Nanobody substitutions against a Ruminococcus conserved domain protein

How can a binder cover exposed aromatic rings when acidic and other polar groups lie among them? Burying a ring is generally favorable, but a polar group stripped of water needs a new partner. This site on a conserved domain protein from Ruminococcus poses that problem for a nanobody (VHH). All structures and changes in binding here are computed, not measured.

Target sequence: MLVSTENGTVLIDSFADIEAVIRRSAADGTAEIWLSGDAHYPAIAILLNGDHACVDFFGTDNGNIKMTPGNYPHEIMFRAGGEEWLAPANAVISLDEAVLCAEEFCHSLNLPACVTWQDGV

Starting nanobody: AVQLQASGGGFVQPGGSLRLSCAASGFTSDFGAIGWFRQAPGKEREFVSSIIFDFGIAFYADSVKGRFTISRDNSKNTVYLQMNSLRAEDTATYYCAKVPHFFIPANAKYWGQGTQVTVSS

This is the structural model for those sequences.
């Protein structure tokens, strides 16, 4: 998997190592991590803030965009596109759910089944 | 510092076409979106279209779907808005801005100068 952060893109083949990057990045505060295979699509963007996350799935270059559903009681701040973004409560999932999404994506290169996705707003 | 400059506006007859350009510089991340917004006199600024830099994924307001096409040239750090089948109601000052999250343009930042589009017979 190509793993992209604010510090650049690296190839990581082990999901255990990818999970470690995700969890370490979340522990440091806000982070934005992108996963893709050798092509630009499909891809996921993993937005992190501590134990909270928002994941976006990009199936093609012209649509099929999904976002994680949420059930949190309030808005959570993330960094998105290098900027602060106050995510609505209905887009926020847990860090553990985001890791499950990343694992399924790394195995299938397809929309993960671990959550019920919503269309982008 | 992020800097955005819109250009390419002008006078056109109904049914005509224009192409707007947004020159962008100072981005710290390849992940993010540039959005086009417009404001007619006495009205609130409204979302027109946005594009995600690395993936070329585009979003459109319902009022412009099928008529406007957003695109980018990463080698020039430039986003384009091709406006076809222009109508009188498209008359406005057009602005480009950075959109932190691709689906929620309300938090757009780094507004550049606007460019006037006038559609009149």
């Amino acid at each position: 998997m190509l793993v992209s952060t604010e510090n650049g893109t690296v190839l990581i083949d082990s999901f255990a190592d990818i999970e470690a990057v995700i969890r370490r990045s979340a522990a440091d505060g806000t982070a934005e991590i992108w996963l893709s295979g050798d092509a630009h699509y499909p891809a996921i963007a993993i937005l992190l803030n501590g134990d909270h996350a928002c994941v976006d799935f990009f199936g093609t270059d012209n649509g099929n965009i999904k976002m994680t559903p949420g059930n949190y009681p309030h808005e959570i701040m993330f960094r998105a596109g290098g900027e602060e973004w106050l995510a609505p409560a209905n887009a926020v999932i847990s860090l553990d759910e985001a890791v499950l999404c990343a694992e399924e994506f790394c195995h299938s290169l397809n929309l993960p089944a671990c959550v019920t996705w919503q269309d982008g707003v | 510092a992020v800097q955005l400059q819109a250009s390419g506006g002008g006078f056109v007859q109904p049914g005509g076409s224009l192409r707007l350009s947004c020159a962008a510089s100072g981005f710290t991340s390849d992940f993010g979106a540039i959005g086009w917004f417009r404001q007619a006199p006495g009205k609130e600024r409204e979302f027109v279209s946005s594009i995600i830099f690395d993936f070329g994924i585009a979003f459109y307001a319902d009022s412009v779907k099928g008529r406007f096409t957003i695109s980018r040239d990463n080698s020039k750090n430039t986003v384009y808005l091709q406006m076809n089948s222009l109508r009188a109601e498209d008359t406005a000052t057009y602005y480009c801005a950075k959109v932190p999250h691709f689906f929620i343009p309300a938090n757009a930042k780094y507004w550049g100068q606007g460019t006037q589009v006038t559609v009149s017979s």

Numbering is sequential along each chain, not by an antibody scheme. Each round compares a variant with the baseline, the best design so far. Substitutions are always in the binder, whose binding loops are CDR1, CDR2 and CDR3.

Round 1. How does binding shift, if at all, with F31T? Prediction: It shifts downward. A CDR1 aromatic ring gives way to a small polar side chain. Neither design can be placed reliably on the target, so contacts cannot explain the result. The starting design remains the baseline.

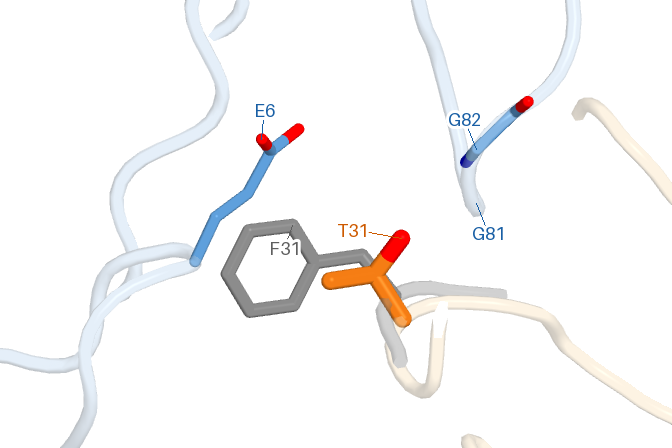
F31T near target E6, G81 and G82, with the old binder laid onto the new pose, the old side chain gray, the new one orange and target residues blue. Dashes in these pictures mark polar contacts in a single prediction; the text counts only contacts that most of the models share.

Round 2. Weaker or stronger: the binder with F31H+F59M? Prediction: Weaker. Phenylalanines in CDR1 and CDR2 become a polar ring and a flexible chain. The pose is still uncertain, and neither substitution can be blamed alone. Both are dropped.

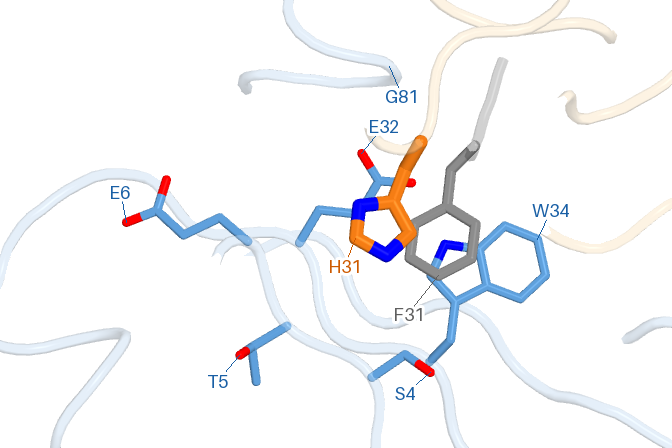
F31H near target S4, T5, E32 and W34.

Round 3. Is G56H+F103L worth synthesizing for tighter binding? Prediction: Probably not; binding looks about unchanged. CDR2 gains bulk and CDR3 loses a ring, with no dependable pose to interpret. The effects could be small or could cancel. The baseline stays.

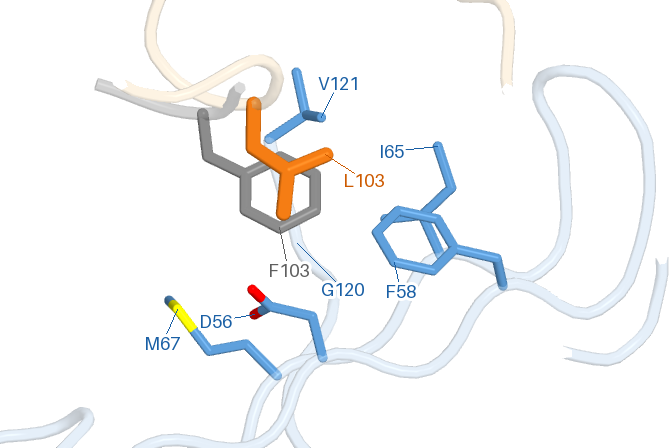
F103L near target D56, F58, I65 and V121.

Round 4. Would D30R+F102Y be a step backward? Prediction: No, a step forward. The model now settles on a pose. In CDR1, R30 hydrogen-bonds to target T9 and the backbone of T5 and G8, while its own backbone bonds to target E6. Replacing a negative charge near that glutamate plausibly helps. Y102 in CDR3 only grazes target D56, though its share cannot be separated. Both substitutions enter the baseline.

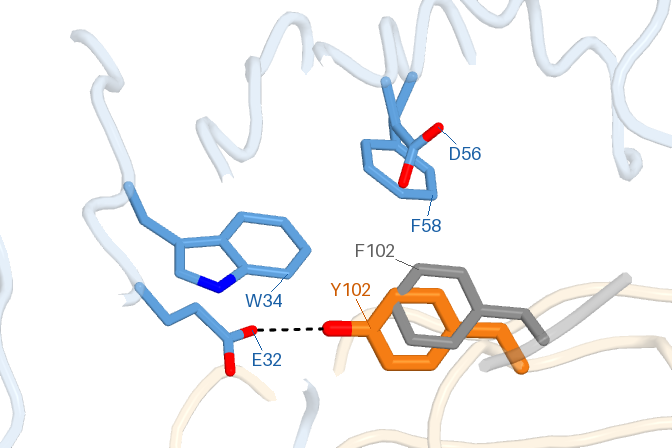
F102Y near target E32, W34, D56 and F58.

Round 5. Imagine the baseline changed only by F31H+P100V. How would its affinity compare? Prediction: Higher affinity. H31 keeps the phenylalanine's contacts with target T5, E32 and W34 and adds a hydrogen bond to S4. In CDR3, V100 rests against target W85, whereas proline lay against A80 and E83. Binder R30 and Y110 gain hydrogen bonds to target S4 and E83, respectively. Both substitutions are kept. F31H also belongs to the losing pair in round 2, so context may matter.

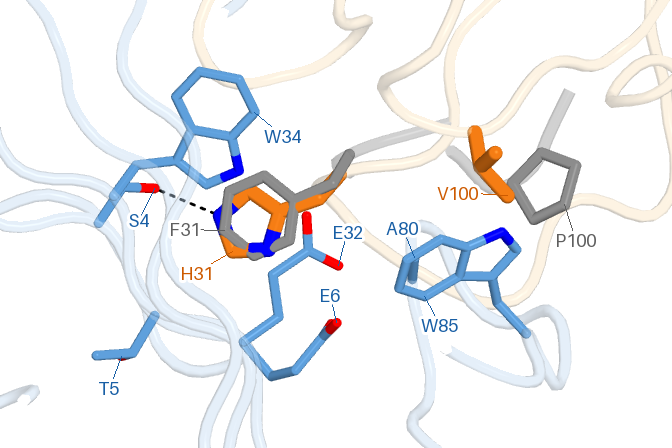
F31H+P100V with target S4, E32, W34, A80 and W85.

Round 6. How does binding shift, if at all, with R30G+F103L? Prediction: It shifts sharply downward. Glycine loses the arginine's hydrogen-bond network, and binder S29 loses its bond to target E6. L103 keeps contact with target I65, adds D56, F58 and G120, and forms a backbone bond with V121. The CDR1 losses therefore seem the likelier cause. The baseline stands.

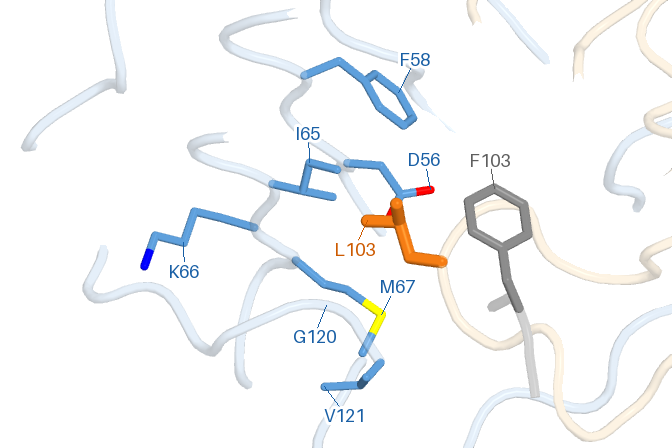
F103L near target F58, I65, G120 and V121, with the old binder laid onto the new pose.

Round 7. Weaker or stronger: the binder with H31R? Prediction: Much weaker. Arginine forms a salt bridge with target E32 but gives up histidine's contact with W34. Binder S29 and R30 also lose hydrogen bonds to target E6 and S4, respectively. The longer side chain may disturb its neighbors more than the charge pair repays. H31 stays.

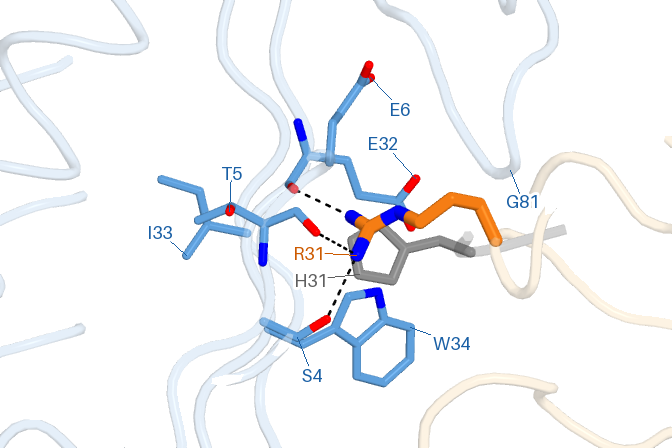
H31R among target S4, T5, E32, W34 and G81.

Round 8. Is H101G worth making if the goal is tighter binding? Prediction: No, it probably binds worse. This CDR3 histidine hydrogen-bonds to target D56, while glycine merely brushes W85. Losing a partner for the carboxylate, and perhaps loosening the loop, could explain the decline. H101 is retained.

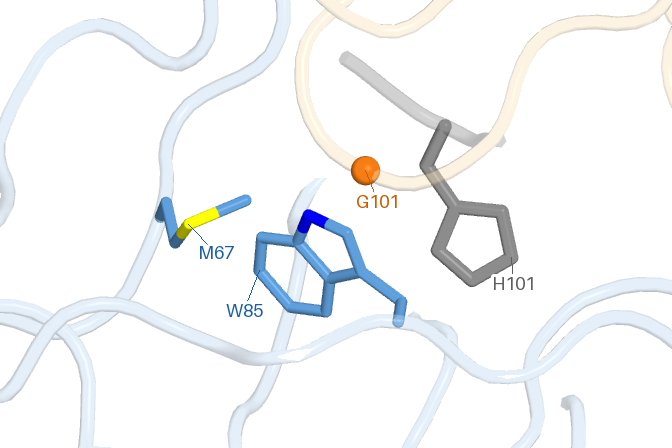
H101G near target M67 and W85, with the old binder laid onto the new pose.

Round 9. Would F55Q+Y102F be a step backward? Prediction: Yes, binding worsens. In CDR2, F55 lies against target S4, W34 and S36; glutamine keeps only W34 of these, while its backbone bonds to H40. Binder position 102 trades target M67, W85 and V121 for F58. Reduced packing at either position could be responsible, and neither substitution is kept.

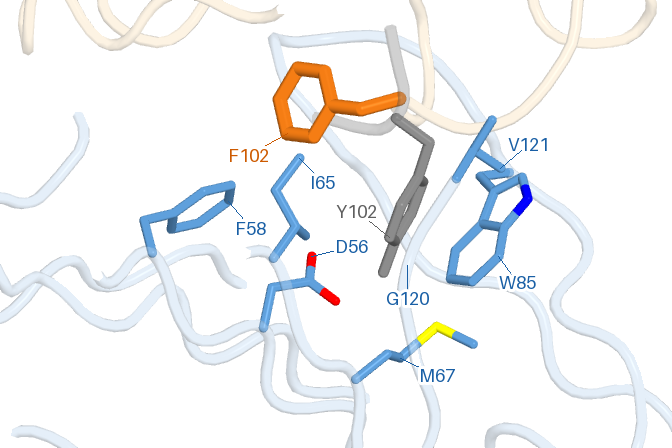
Y102F near target F58, M67, W85 and V121.

Round 10. Imagine the baseline with R30N+F59N. How would its affinity compare? Prediction: Far lower affinity. N30 scarcely reaches target E6, apparently unable to replace arginine's network, and binder S29 loses its bond to that glutamate. Binder position 59 leaves target F58, D61 and G63 for I65. New contacts elsewhere do not appear to compensate, and the baseline holds.

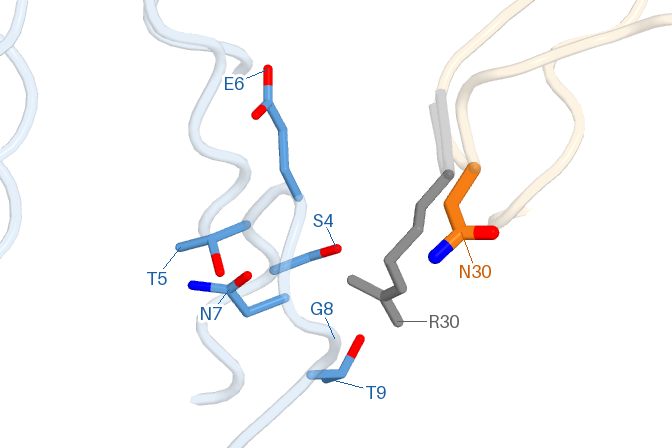
R30N beside target S4, T5, E6, G8 and T9.

Round 11. How does binding shift, if at all, with I52T? Prediction: It shifts upward. Both CDR2 side chains touch target W34, so the benefit may be indirect. Binder D54 gains a hydrogen bond to W34, and binder H31 exchanges its bond to target S4 for one to the E32 backbone. The smaller threonine may let these neighbors settle, although D54 nears the like-charged E32 and binder I57 leaves W34. T52 joins the baseline.

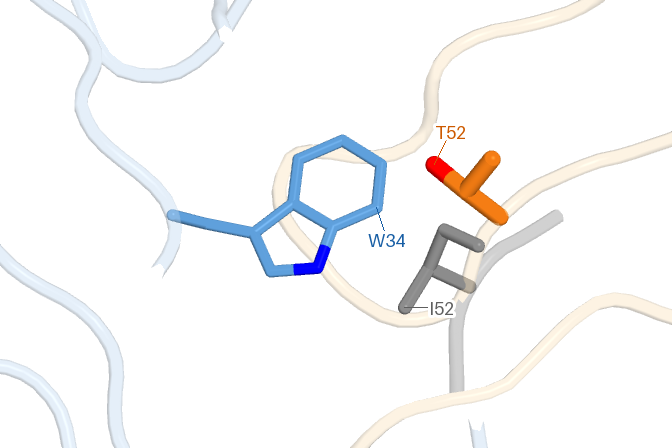
I52T beside target W34.

Round 12. Weaker or stronger: the binder with I57F? Prediction: Weaker. In CDR2, isoleucine sits against target H40, Y41 and F58. Phenylalanine adds W34, A39 and A43, but binder R30 loses its hydrogen bond to target S4, and binder F55 its packing there. The ring may win its contacts by displacing better ones. I57 stays.

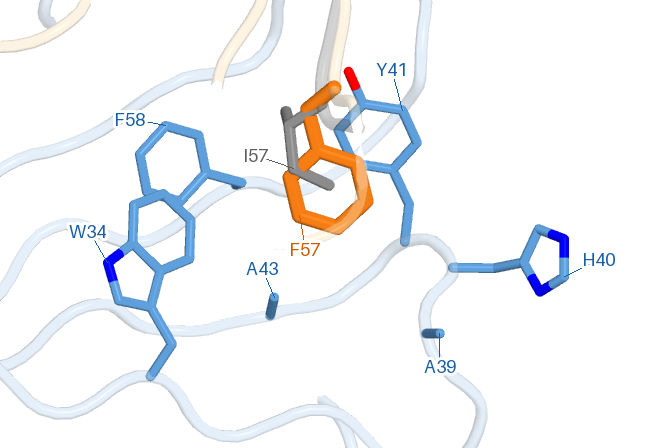
I57F among target W34, A39, H40, Y41, A43 and F58.

Round 13. Is R30W+G32T worth synthesizing for tighter binding? Prediction: No, it probably binds far worse. The baseline has R30's hydrogen bonds and a light touch between binder G32 and target G81; the variant has no reliable pose. Losing arginine, crowding CDR1, or both could be the cause. The pair is dropped.

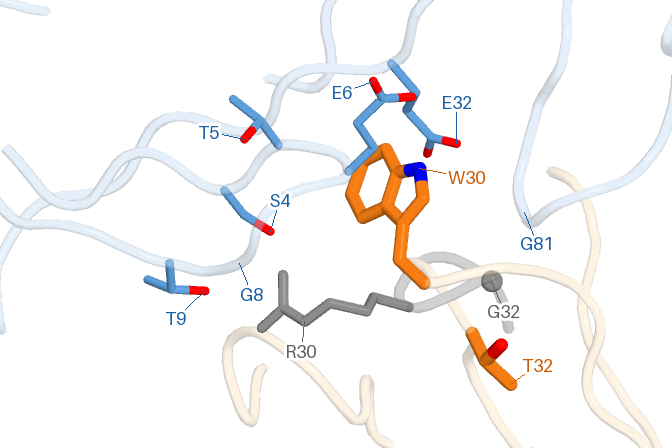
R30W+G32T near target S4, E6, T9, E32 and G81.

Round 14. Would A58Y be a step backward? Prediction: No, more like standing still. Either CDR2 residue hydrogen-bonds through its backbone to target Y41. Tyrosine adds packing against target H40 and D61 and a hydrogen bond to D61, but these gains may only offset the cost of displacing water. A58 remains.

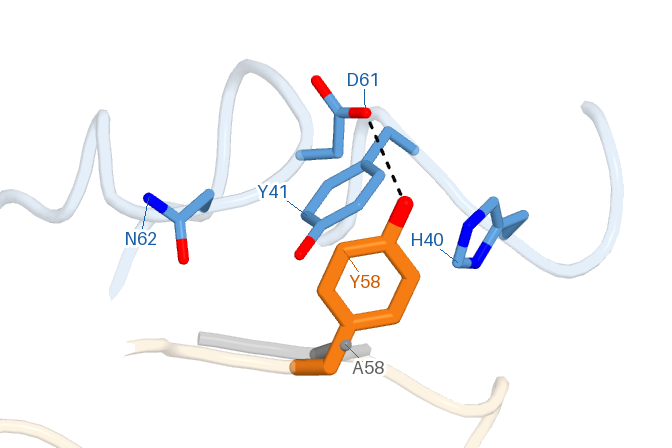
A58Y near target H40, Y41, D61 and N62.

Round 15. Imagine the baseline with F55S+P105L. How would its affinity compare? Prediction: Lower affinity. Serine keeps the backbone bond to target H40 but loses the ring's packing across L2, S4, W34, L35, S36 and A39. In CDR3, leucine only skims target V121, where proline rested. Binder A58 also loses its bond to target Y41. Either substitution may contribute, and neither is kept.

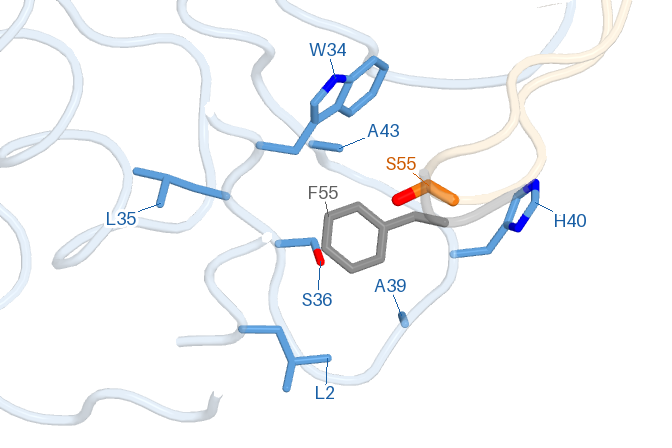
F55S near target L2, W34, S36, A39 and H40.

The best design in the series is the round 11 variant, D30R+F31H+I52T+P100V+F102Y. It is predicted to bind far better than the start, with a confidently modelled interface.

Final sequence: AVQLQASGGGFVQPGGSLRLSCAASGFTSRHGAIGWFRQAPGKEREFVSSITFDFGIAFYADSVKGRFTISRDNSKNTVYLQMNSLRAEDTATYYCAKVVHYFIPANAKYWGQGTQVTVSS

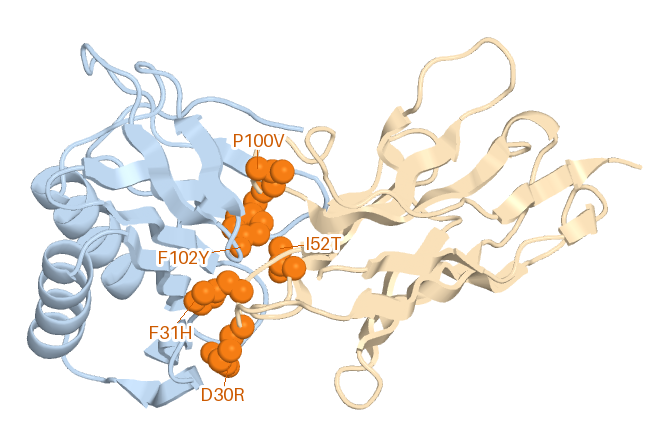
The whole final complex, with the target pale blue, the binder pale orange and side chains that differ from the start as orange spheres.

What does this target want? In CDR1, the predictions favor arginine at 30, a long, positive hydrogen-bond donor for the target's S4 to T9 stretch, although it is only ever changed alongside another residue. They favor histidine at 31, against target E32 and W34. In CDR2, they favor a small threonine at 52 beside W34, a moderately sized isoleucine at 57 and, on evidence from paired substitutions, aromatic rings at 55 and 59.

In CDR3, the favored design places valine at 100 against target W85, histidine at 101 as a partner for D56, and tyrosine at 102 by E32, W34 and F58. Binder F103 and P105 add nonpolar packing, while K98, K109 and Y110, never varied, engage target E83.

The predictions disfavor stripping these side chains down, or adding bulk at 31 or 57. A new salt bridge or broader contact is not expected to help if it costs the surrounding hydrogen bonds.